Interviewer: The target is Golgi-associated plant pathogenesis-related protein 1 from Drosophila, and the binder is a nanobody of 124 residues. Here are the two sequences.
Target: MYIDNIWIIWTLTFLICIFQARASFENEALDSHNKYRSKHGCPSLSLDSGLNSDCKSYAKELADLDTLKHSEGPYGENLCYTSSDPVSCVKDWYNEEKDYDYGKAKYSPSTGHFTQLIWKSSKTLGIGTYTNSKGISFVVARYKPQGNMAGEFKENVPKPNRSRSLHEHAKYLIYTSVILIICGHISQ
Starting binder: QVQLVESGGGLVQAGGSLRLSCAASRRTLSKFNAAWFRQAPGKEREFVAKINSLGNTTTYGDSVKGRFTISRDNAEYLVYLQMDSLKPEDTAVYYCAAYPAELDEIPRDDLAYWGQGTQVTVSS

In silico complex, binder last:
């Protein structure tokens, strides 16, 4: 009885460590998006693997050109470069919230990444990164349906709910622990 | 409030130098493209220089090319305009502007942030 429980505990601990070491950029960036969206009572996004591939290709193109330039297509798009962890771009996009005027509820140049990130009616995320030889990472996020539509900000960019945000954060930590255990079990 | 504040203007003799600074009140603007414009009395606003958000691509107006240098310090949220070999024709109010890194061209005024301007006067 005790020996069996010890082996189960060690096995689960080992699988959790392996999955944490294998966490992909796309999954970390998705989790970061959904943490912020939860603070605003917005539904979680889900990844689209084809859109991820397209974003990675475009990130390489931007890195080769040493520029940030919007592509054209039927999606919303957030761009970033950083010399630090590429997932930090999601935090930088969200931190524009401090400048957003919920009363006016319209686009401004300093808040456009935040409003797309939170955009309630966006459902899927594509995200990719490419790091150039100088250690600068270029990050591309694409959102379907496209956000930042004029006249739609009030409905799609709700204020954060402070008590719901704390509650959703605790649930997120519980869910990620359970998901890691389940995924580790399946991958055997 | 998102704000840009210019400084470093003043009176200088022809052939002299000045260094203008533009400070951003918000960290988010440190990732924007930046530009300098100038406006002399009774004239239209003239493009002077621009620098991309990475700091590695610069463009200059024909009248200042070779004499002015734009640069930035993203850690300090600062953009500079080094003005050398100043001429009386450079007399103007100098404005800094910031616009999203994703835009190739400087957008309409309502899609960019502007400072209040700093006076540069070059005496003969």
């Amino acid at each position: 009885m005790y020996i069996d429980n010890i082996w189960i505990i060690w096995t689960l601990t080992f699988l959790i460590c392996i999955f944490q070491a294998r966490a992909s950029f796309e999954n970390e960036a998705l989790d970061s998006h959904n943490k912020y969206r939860s603070k605003h009572g917005c539904p979680s996004l889900s990844l689209d693997s084809g859109l991820n591939s397209d974003c990675k290709s475009y990130a390489k193109e931007l890195a080769d050109l040493d520029t940030l330039k919007h592509s054209e297509g039927p999606y919303g798009e957030n761009l970033c470069y950083t010399s630090s962890d590429p997932v930090s771009c999601v935090k930088d996009w969200y931190n524009e919230e401090k400048d957003y005027d919920y009363g006016k509820a319209k686009y401004s140049p300093s808040t456009g990444h935040f409003t797309q990130l939170i955009w309630k009616s966006s459902k899927t995320l594509g995200i990719g990164t490419y790091t150039n030889s100088k250690g600068i990472s270029f990050v591309v996020a694409r959102y379907k349906p496209q956000g930042n539509m004029a006249g739609e900000f009030k409905e799609n960019v709700p204020k954060p709910n402070r008590s719901r945000s704390l509650h959703e954060h605790a649930k997120y930590l519980i869910y990620t622990s359970v998901i890691l255990i389940i995924c580790g079990h399946i991958s055997q | 409030q998102v704000q840009l504040v210019e400084s470093g203007g003043g009176l200088v003799q022809a052939g002299g130098s000045l260094r203008l600074s533009c400070a951003a009140s918000r960290r988010t603007l440190s990732k924007f493209n930046a530009a300098w414009f100038r406006q002399a009395p009774g004239k239209e606003r003239e493009f002077v220089a621009k620098i991309n958000s990475l700091g590695n691509t610069t463009t200059y107006g024909d009248s200042v090319k070779g004499r002015f240098t734009i640069s930035r310090d993203n850690a300090e949220y600062l953009v500079y305009l080094q003005m050398d070999s100043l001429k009386p024709e450079d007399t103007a109010v100098y404005y800094c502007a910031a616009y999203p890194a994703e835009l190739d061209e400087i957008p309409r005024d309502d899609l960019a942030y502007w400072g209040q301007g700093t006076q540069v006067t070059v005496s003969s």
Where on the target does the binder sit?

Designer: Its three CDR loops cover several neighbouring patches. In CDR2, the binder's Leu54 lies against target Asp66, Tyr81 and Phe138, Asn56 hydrogen-bonds to Asp66, and the backbone of Ser53 hydrogen-bonds to Tyr81. In CDR1, Phe32 rests on target Pro109 and Ser110, while Arg26 forms a salt bridge with Asp99. CDR3 does the rest. Glu102 contacts target His70, Leu79 and His113, Asp104 pairs with Lys69, Leu111 meets Tyr107, and Tyr113 covers Pro109 and Ser110.

Interviewer: How solid is all this?

Designer: It is computed, not measured: models generated the interfaces, and the effects on binding were predicted by scoring them. Whether any of these designs really binds is unknown. Residues are numbered sequentially along each chain, not by an antibody scheme.

Interviewer: Trial 1 makes two CDR3 mutations in the starting design, Asp104→Glu/Tyr113→Ser. Rank the variant against the best design so far: which binds the target more strongly?

Designer: The reference is predicted to bind much more strongly, so it stays. In it, Asp104 forms a salt bridge with target Lys69, and Tyr113 packs on Pro109 and Ser110 while hydrogen-bonding to Ser110. The variant's modelled interface is too uncertain to read new contacts from. Glu keeps the negative charge, whereas Ser gives up a whole aromatic ring, so the Tyr113 change is the likelier culprit, though the pair doesn't prove it.

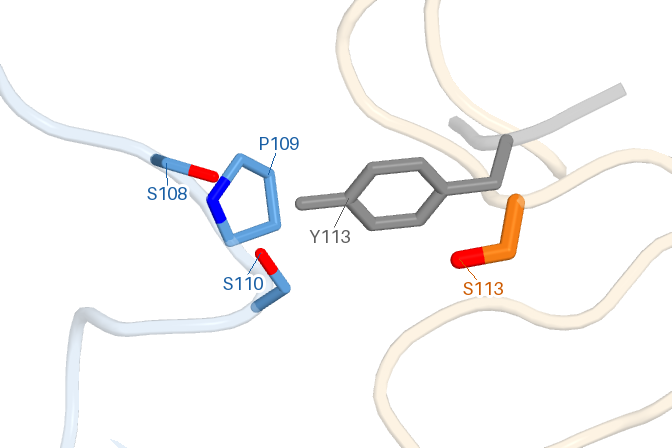
The mutation Tyr113→Ser near target residues Ser108, Pro109 and Ser110, with the old side chain in gray, the new one in orange and the target's residues in blue. Only one of the repeated predictions is pictured each time, with dashes for its possible hydrogen bonds; only those that persist from model to model count as bonds in the text.

Interviewer: Trial 2 goes back to the starting design and applies Phe32→Val/Leu54→Val, one mutation in CDR1 and one in CDR2. Quick question: does that make the binder bind better?

Designer: No, it is predicted to bind far worse, and the starting design remains the reference. Phe32 had been resting on target Pro109 and Ser110, and Leu54 on Asp66, Tyr81 and Phe138. No dependable placement emerges for either Val. Both replacements are still hydrophobic but smaller, so lost contact area is a reasonable inference. How the damage divides between them is unknown.

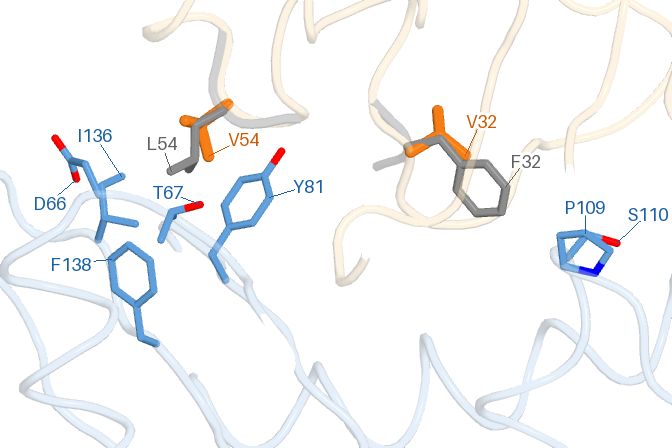
The mutations Leu54→Val and Phe32→Val, laid onto the earlier design's pose, with target residues including Asp66, Tyr81, Pro109, Ser110 and Phe138.

Interviewer: Trial 3 changes two CDR3 residues, Glu102→Met/Leu111→Gln. True or false: this variant binds the target less tightly than the best design so far does.

Designer: True, and by a large margin in the predictions, so it isn't carried forward. Glu102 does several jobs in the reference: its backbone hydrogen-bonds with the backbone of target His70, it packs on His70 and Leu79, and its side chain hydrogen-bonds to His113. Leu111 packs on Tyr107. The model is unsure where the new residues go. Met can't replace the charged, hydrogen-bonding end of Glu, and Gln puts a polar group where a hydrophobic one sat. Either could be to blame.

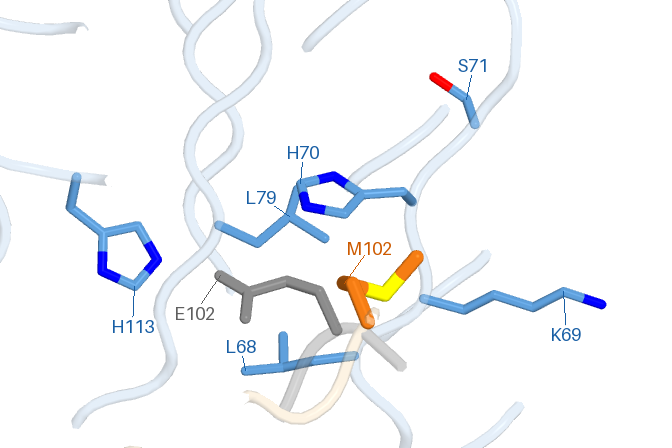
The mutation Glu102→Met, laid onto the earlier design's pose, near target residues including His70, Leu79 and His113.

Interviewer: Trial 4 returns to positions 32 and 54 with aromatic residues, Phe32→Tyr/Leu54→Phe. Is binding lost?

Designer: Yes, a plain decline is predicted, and the starting design is kept. The old contacts are the ones from trial 2: Phe32 on target Pro109 and Ser110, Leu54 on Asp66, Tyr81 and Phe138. The variant's own contacts can't be trusted. Tyr32 adds a polar hydroxyl and Phe54 a rigid ring, and either might fit poorly. The pair alone can't say which.

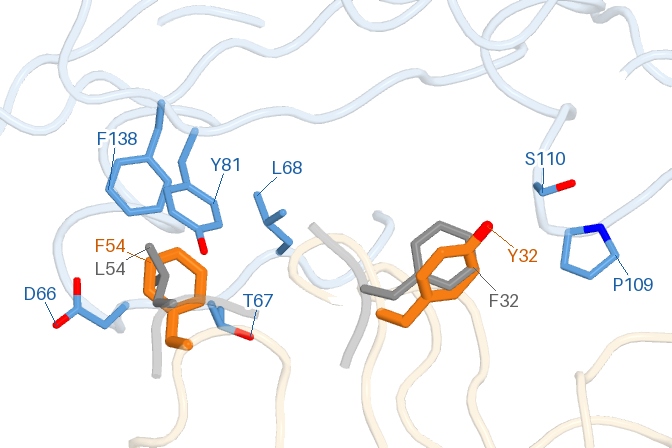
The mutations Leu54→Phe and Phe32→Tyr, with target residues including Asp66, Tyr81, Pro109, Ser110 and Phe138.

Interviewer: Trial 5 separates them by making Phe32→Tyr alone. Is it likely to strengthen binding?

Designer: No, it probably weakens it; the prediction is plainly worse, and the reference doesn't change. So the extra hydroxyl is enough to hurt by itself, even with the aromatic ring retained. Since Phe32 sits against target Pro109 and Ser110, the likely reason is that this spot has no good use for a polar group. The modelled pose is too uncertain to confirm that. It also means trial 4 says little about Phe at position 54.

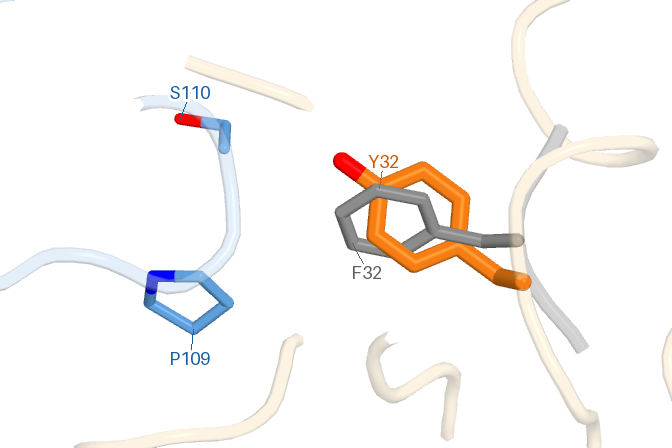
The mutation Phe32→Tyr near target residues Pro109 and Ser110.

Interviewer: Trial 6 turns to CDR2 with one mutation, Leu54→Met. Would you tell me whether this variant binds more tightly or more loosely than the best design so far?

Designer: More tightly, according to the prediction, so it becomes the new best design. Met54 keeps the same three target neighbours as Leu54: Asp66, Tyr81 and Phe138. Nearby, the side chain of Asn56 gains a hydrogen bond to the backbone of Asp66, while Ser53 no longer packs on Tyr81. Met is hydrophobic like Leu but longer and more flexible, which may let it settle better among these residues.

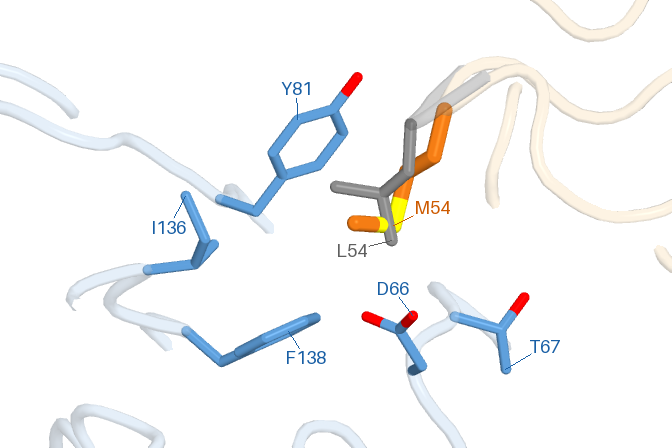
The mutation Leu54→Met near target residues including Asp66, Tyr81 and Phe138.

Interviewer: Trial 7 starts from that Met54 design and combines Phe32→Ser/Glu102→Arg. Rank it against the best design so far: which is stronger?

Designer: The reference, by a wide margin in the predictions, and it stays in place. Phe32 covers target Pro109 and Ser110, and Glu102 contacts His70, Leu79 and His113. Ser removes nearly all the hydrophobic surface at 32, and Arg reverses the charge at 102. Both are drastic, so a poor result is unsurprising, but the variant has no reliable pose and the blame can't be divided.

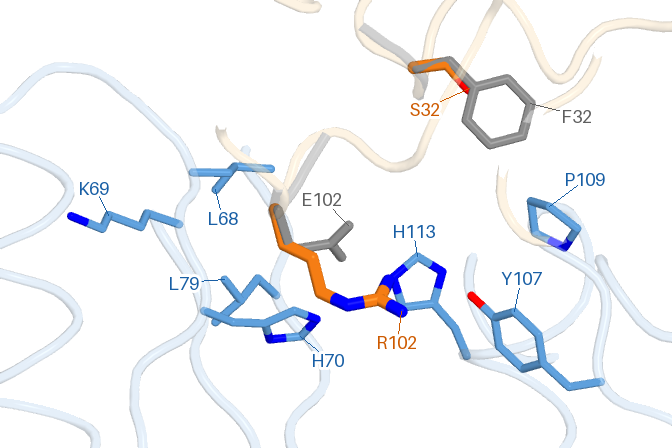
The mutations Glu102→Arg and Phe32→Ser, laid onto the earlier design's pose, with target residues including His70, Leu79, Pro109 and His113.

Interviewer: Trial 8 is Asn56→Tyr in CDR2. Quick question: does it improve binding?

Designer: No, the computed binding is worse, and Asn56 stays. This time the new interface can be read. Asn56 hydrogen-bonds to target Asp66, to both its side chain and its backbone. Tyr56 only packs against that residue. The binder's Asn52 picks up a hydrogen bond to the Asp66 backbone, and Met54 reaches Ile136, but these gains apparently don't compensate. The likely lesson is that a small polar side chain serves Asp66 better than a large ring.

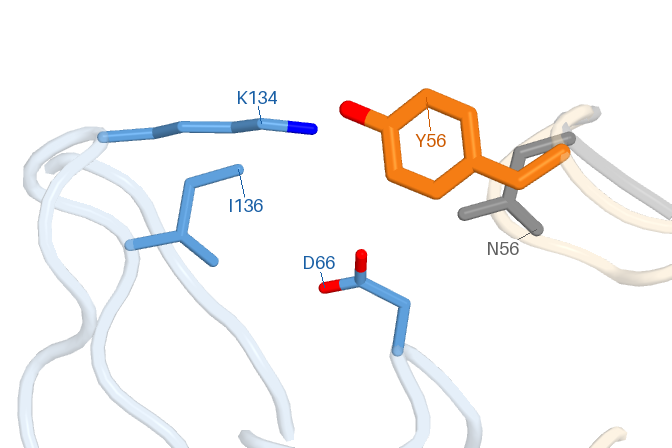
The mutation Asn56→Tyr near target residues Asp66, Lys134 and Ile136.

Interviewer: Trial 9 puts a large residue into CDR3, Ala101→Trp. True or false: the variant binds less tightly than the best design so far.

Designer: True, it is predicted to be worse, so Ala101 remains. Yet the residue itself touches more: Ala101 packs only on target Leu68, while Trp101 reaches Leu68, His70, Leu79 and His113. The cost appears elsewhere. The whole pose shifts, Phe32 comes away from Pro109 and Ser110, and Glu102 loses its backbone hydrogen bond with His70. Trp's bulk probably displaces the binder, and new contacts at one position don't repay what is lost at others.

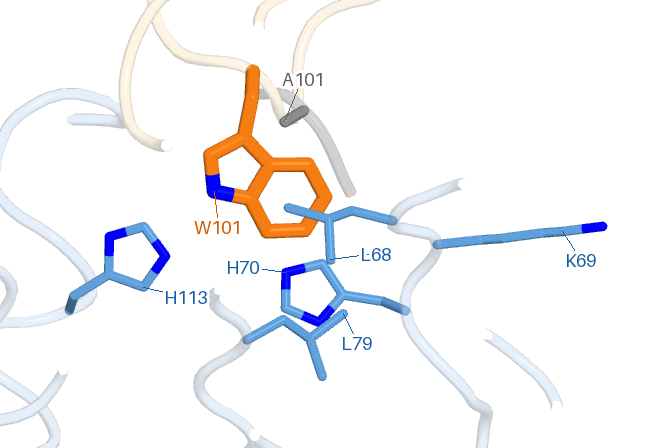
The mutation Ala101→Trp near target residues including Leu68, His70, Leu79 and His113.

Interviewer: Trial 10 goes back to position 54, with Met54→Ile. Is binding lost?

Designer: Yes, a large loss is predicted, and Met54 is kept. Met54 packs on target Asp66, Tyr81 and Phe138, while no firm placement is found for Ile54. Ile is just as hydrophobic, so hydrophobicity alone doesn't satisfy this site. Its shorter, branched shape is the probable problem.

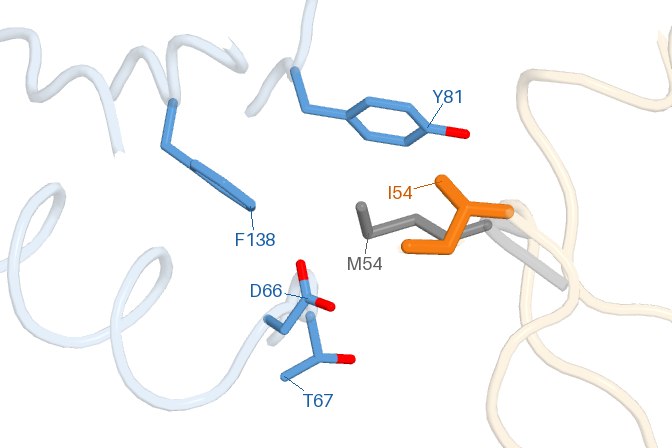
The mutation Met54→Ile, laid onto the earlier design's pose, near target residues Asp66, Thr67, Tyr81 and Phe138.

Interviewer: Trial 11 tests Glu102→Tyr by itself. Is it likely to strengthen binding?

Designer: No, it probably weakens it severely, so Glu102 stays. Unlike trials 3 and 7, this one isolates the position. Glu102 contacts target His70 and Leu79 and hydrogen-bonds to His113. Tyr could still form a hydrogen bond in principle, but it is bulkier and carries no negative charge, which probably suits the two histidines less well. The variant's contacts are too uncertain to show more.

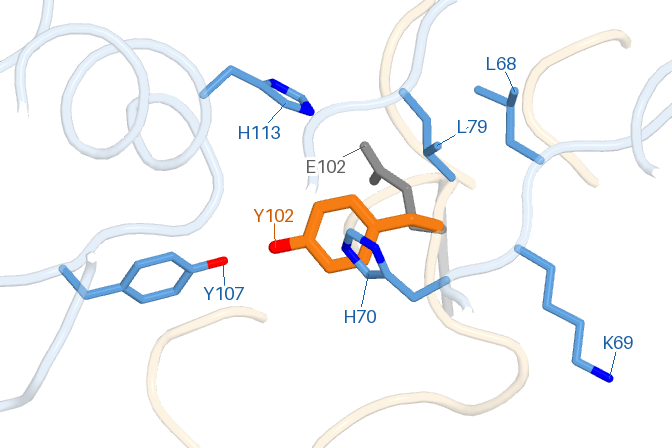
The mutation Glu102→Tyr, laid onto the earlier design's pose, near target residues including His70, Leu79 and His113.

Interviewer: Trial 12 joins a CDR2 mutation to a CDR3 one, Ser53→Ala/Asp104→Glu. Does the variant bind more tightly or more loosely than the best design so far?

Designer: More tightly, the predictions say, and both mutations are carried forward. The contacts don't explain why. Glu104 keeps the packing and the salt bridge that Asp104 had with target Lys69, as expected when the charge is preserved. At position 53, the backbone hydrogen bond to Tyr81 disappears, leaving Ala53 only in marginal contact. Neither mutation can be given the credit.

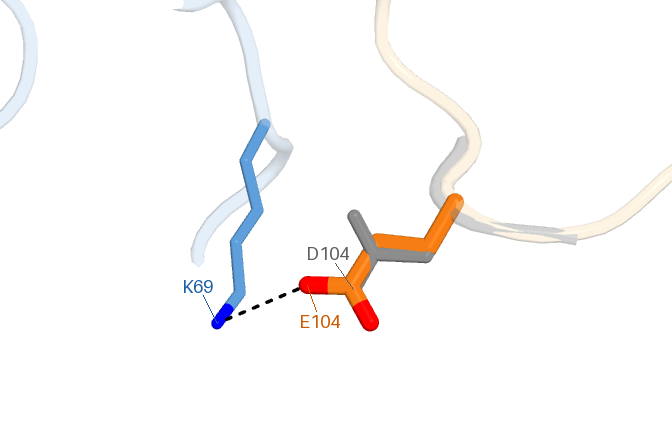
The mutation Asp104→Glu near target residue Lys69.

Interviewer: Trial 13 enlarges two CDR3 side chains, Ala101→Met/Leu111→Phe. Rank it against the best design so far.

Designer: Neither leads; the two are predicted to be about equivalent, and the reference is retained. Met101 packs properly on target Leu68, where Ala101 makes only slight contact, and Phe111 stays on Tyr107 just as Leu111 did. Hydrophobic replacements seem tolerated here as a pair, though a small gain from one could be hiding a small loss from the other.

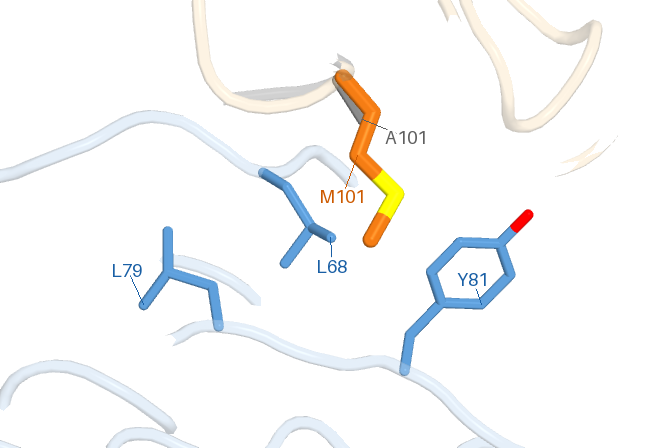
The mutation Ala101→Met near target residues Leu68, Leu79 and Tyr81.

Interviewer: Trial 14 is Met54→Trp. Quick question: does it help?

Designer: No, predicted binding is far worse, and Met54 stays. In the current best design, Met54 packs on target Asp66, Thr67, Tyr81 and Phe138. Trp is also hydrophobic, but much larger and rigid, so it probably doesn't fit among those neighbours. With no trustworthy pose for it, that remains an inference.

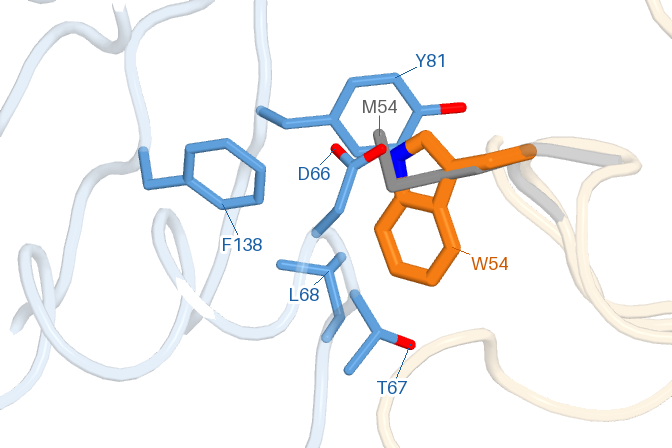
The mutation Met54→Trp, laid onto the earlier design's pose, near target residues including Asp66, Thr67, Tyr81 and Phe138.

Interviewer: Trial 15 makes a subtle change in CDR3, Leu111→Ile. True or false: it binds less tightly than the best design so far.

Designer: True, the prediction is worse, and Leu111 remains. Leu111 packs on target Tyr107; Ile111 loses that and only grazes Pro109. Its neighbours Asp110 and Ala112 move onto Pro109, with Ala112 also touching Ser110. Meanwhile Phe32 loses both of those target residues, and Tyr113 loses its packing on Pro109. The two side chains are equally hydrophobic, so the difference in shape is the likely trigger.

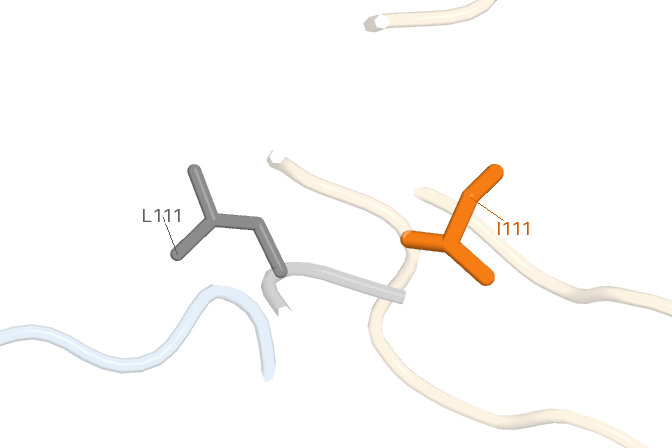
The mutation Leu111→Ile, with the old binder laid onto the new pose and no target residue close enough to be drawn.

Interviewer: Trial 16 changes a CDR2 residue not yet touched, Thr57→Tyr. Is binding lost?

Designer: No, the model expects a gain, so Tyr57 joins the best design. Thr57 has no steady contact with the target. Tyr57 packs on target Thr67, and its side chain hydrogen-bonds to the backbone of Leu65. The binder's Asn52 also gains a hydrogen bond to Thr67. A longer side chain with both a ring and a hydroxyl probably reaches target surface that Thr couldn't.

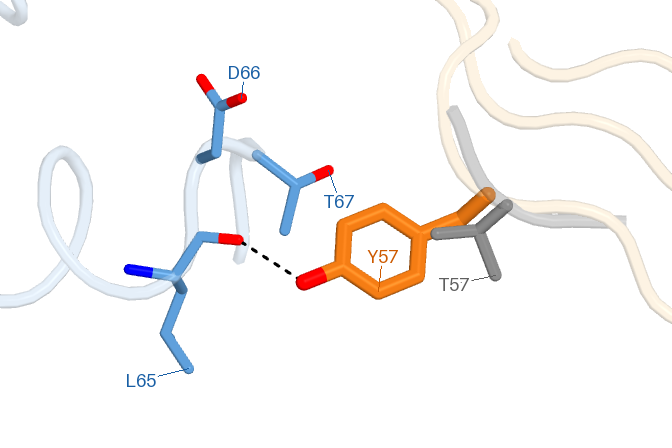
The mutation Thr57→Tyr near target residues Leu65, Asp66 and Thr67.

Interviewer: Trial 17 takes that design and makes Ser30→Gly/Tyr57→Asn. Is it likely to strengthen binding?

Designer: No, it probably weakens it, so Ser30 and Tyr57 stay. Residue 30 makes only slight contact with target Tyr81 before and after. Asn57 has no steady contact, so the packing on Thr67 and the hydrogen bond to Leu65 both go, as does Asn52's hydrogen bond to Thr67. The contacts point to position 57, where Asn is probably too short, but the mutations weren't tested apart.

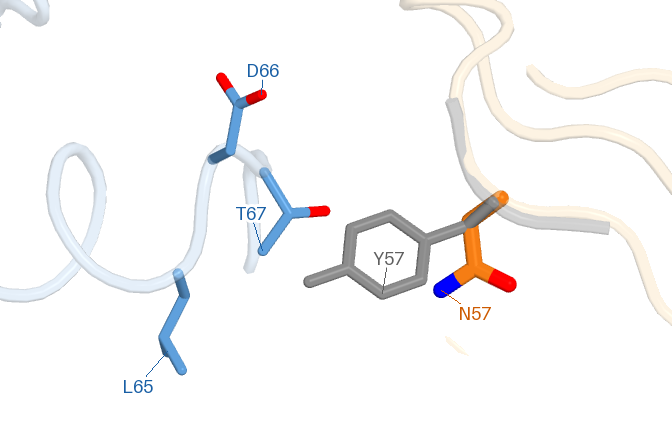
The mutation Tyr57→Asn near target residues Leu65, Asp66 and Thr67.

Interviewer: So which design is the overall best?

Designer: The one from trial 16, with Ser53→Ala/Leu54→Met/Thr57→Tyr/Asp104→Glu relative to the start. It is predicted to bind far better than the starting design.
Best design: QVQLVESGGGLVQAGGSLRLSCAASRRTLSKFNAAWFRQAPGKEREFVAKINAMGNYTTYGDSVKGRFTISRDNAEYLVYLQMDSLKPEDTAVYYCAAYPAELEEIPRDDLAYWGQGTQVTVSS

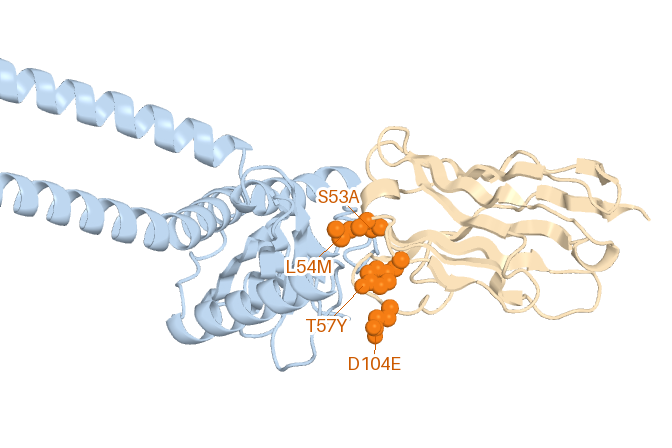
The whole final complex, with the target in pale blue, the binder in pale orange and the side chains that differ from the start as orange spheres.

Interviewer: What does this target want from a binder?

Designer: The predictions favor a flexible, unbranched hydrophobic side chain at 54, against target Asp66, Thr67, Tyr81 and Phe138. Met beats Leu there, while Ile and Trp are poor; Val and Phe were tried only alongside changes at 32. Next to it, keep Asn56 for its hydrogen bonds to Asp66, and use Tyr at 57 to reach Leu65 and Thr67.

Interviewer: And the other loops?

Designer: Keep Phe at 32, because even Tyr is predicted to hurt. Keep Glu at 102, facing His70, Leu79 and His113. Position 104 wants a negative charge for Lys69; Asp and Glu both supply it, and which is better was never isolated. Leu suits 111, and Phe looks acceptable there when paired with Met101, but Ile doesn't. Tyr113 is probably worth keeping for Pro109 and Ser110, though its one test was a double mutation. Avoid Trp at 101: the predictions favor preserving the binder's overall pose over adding contact at a single point.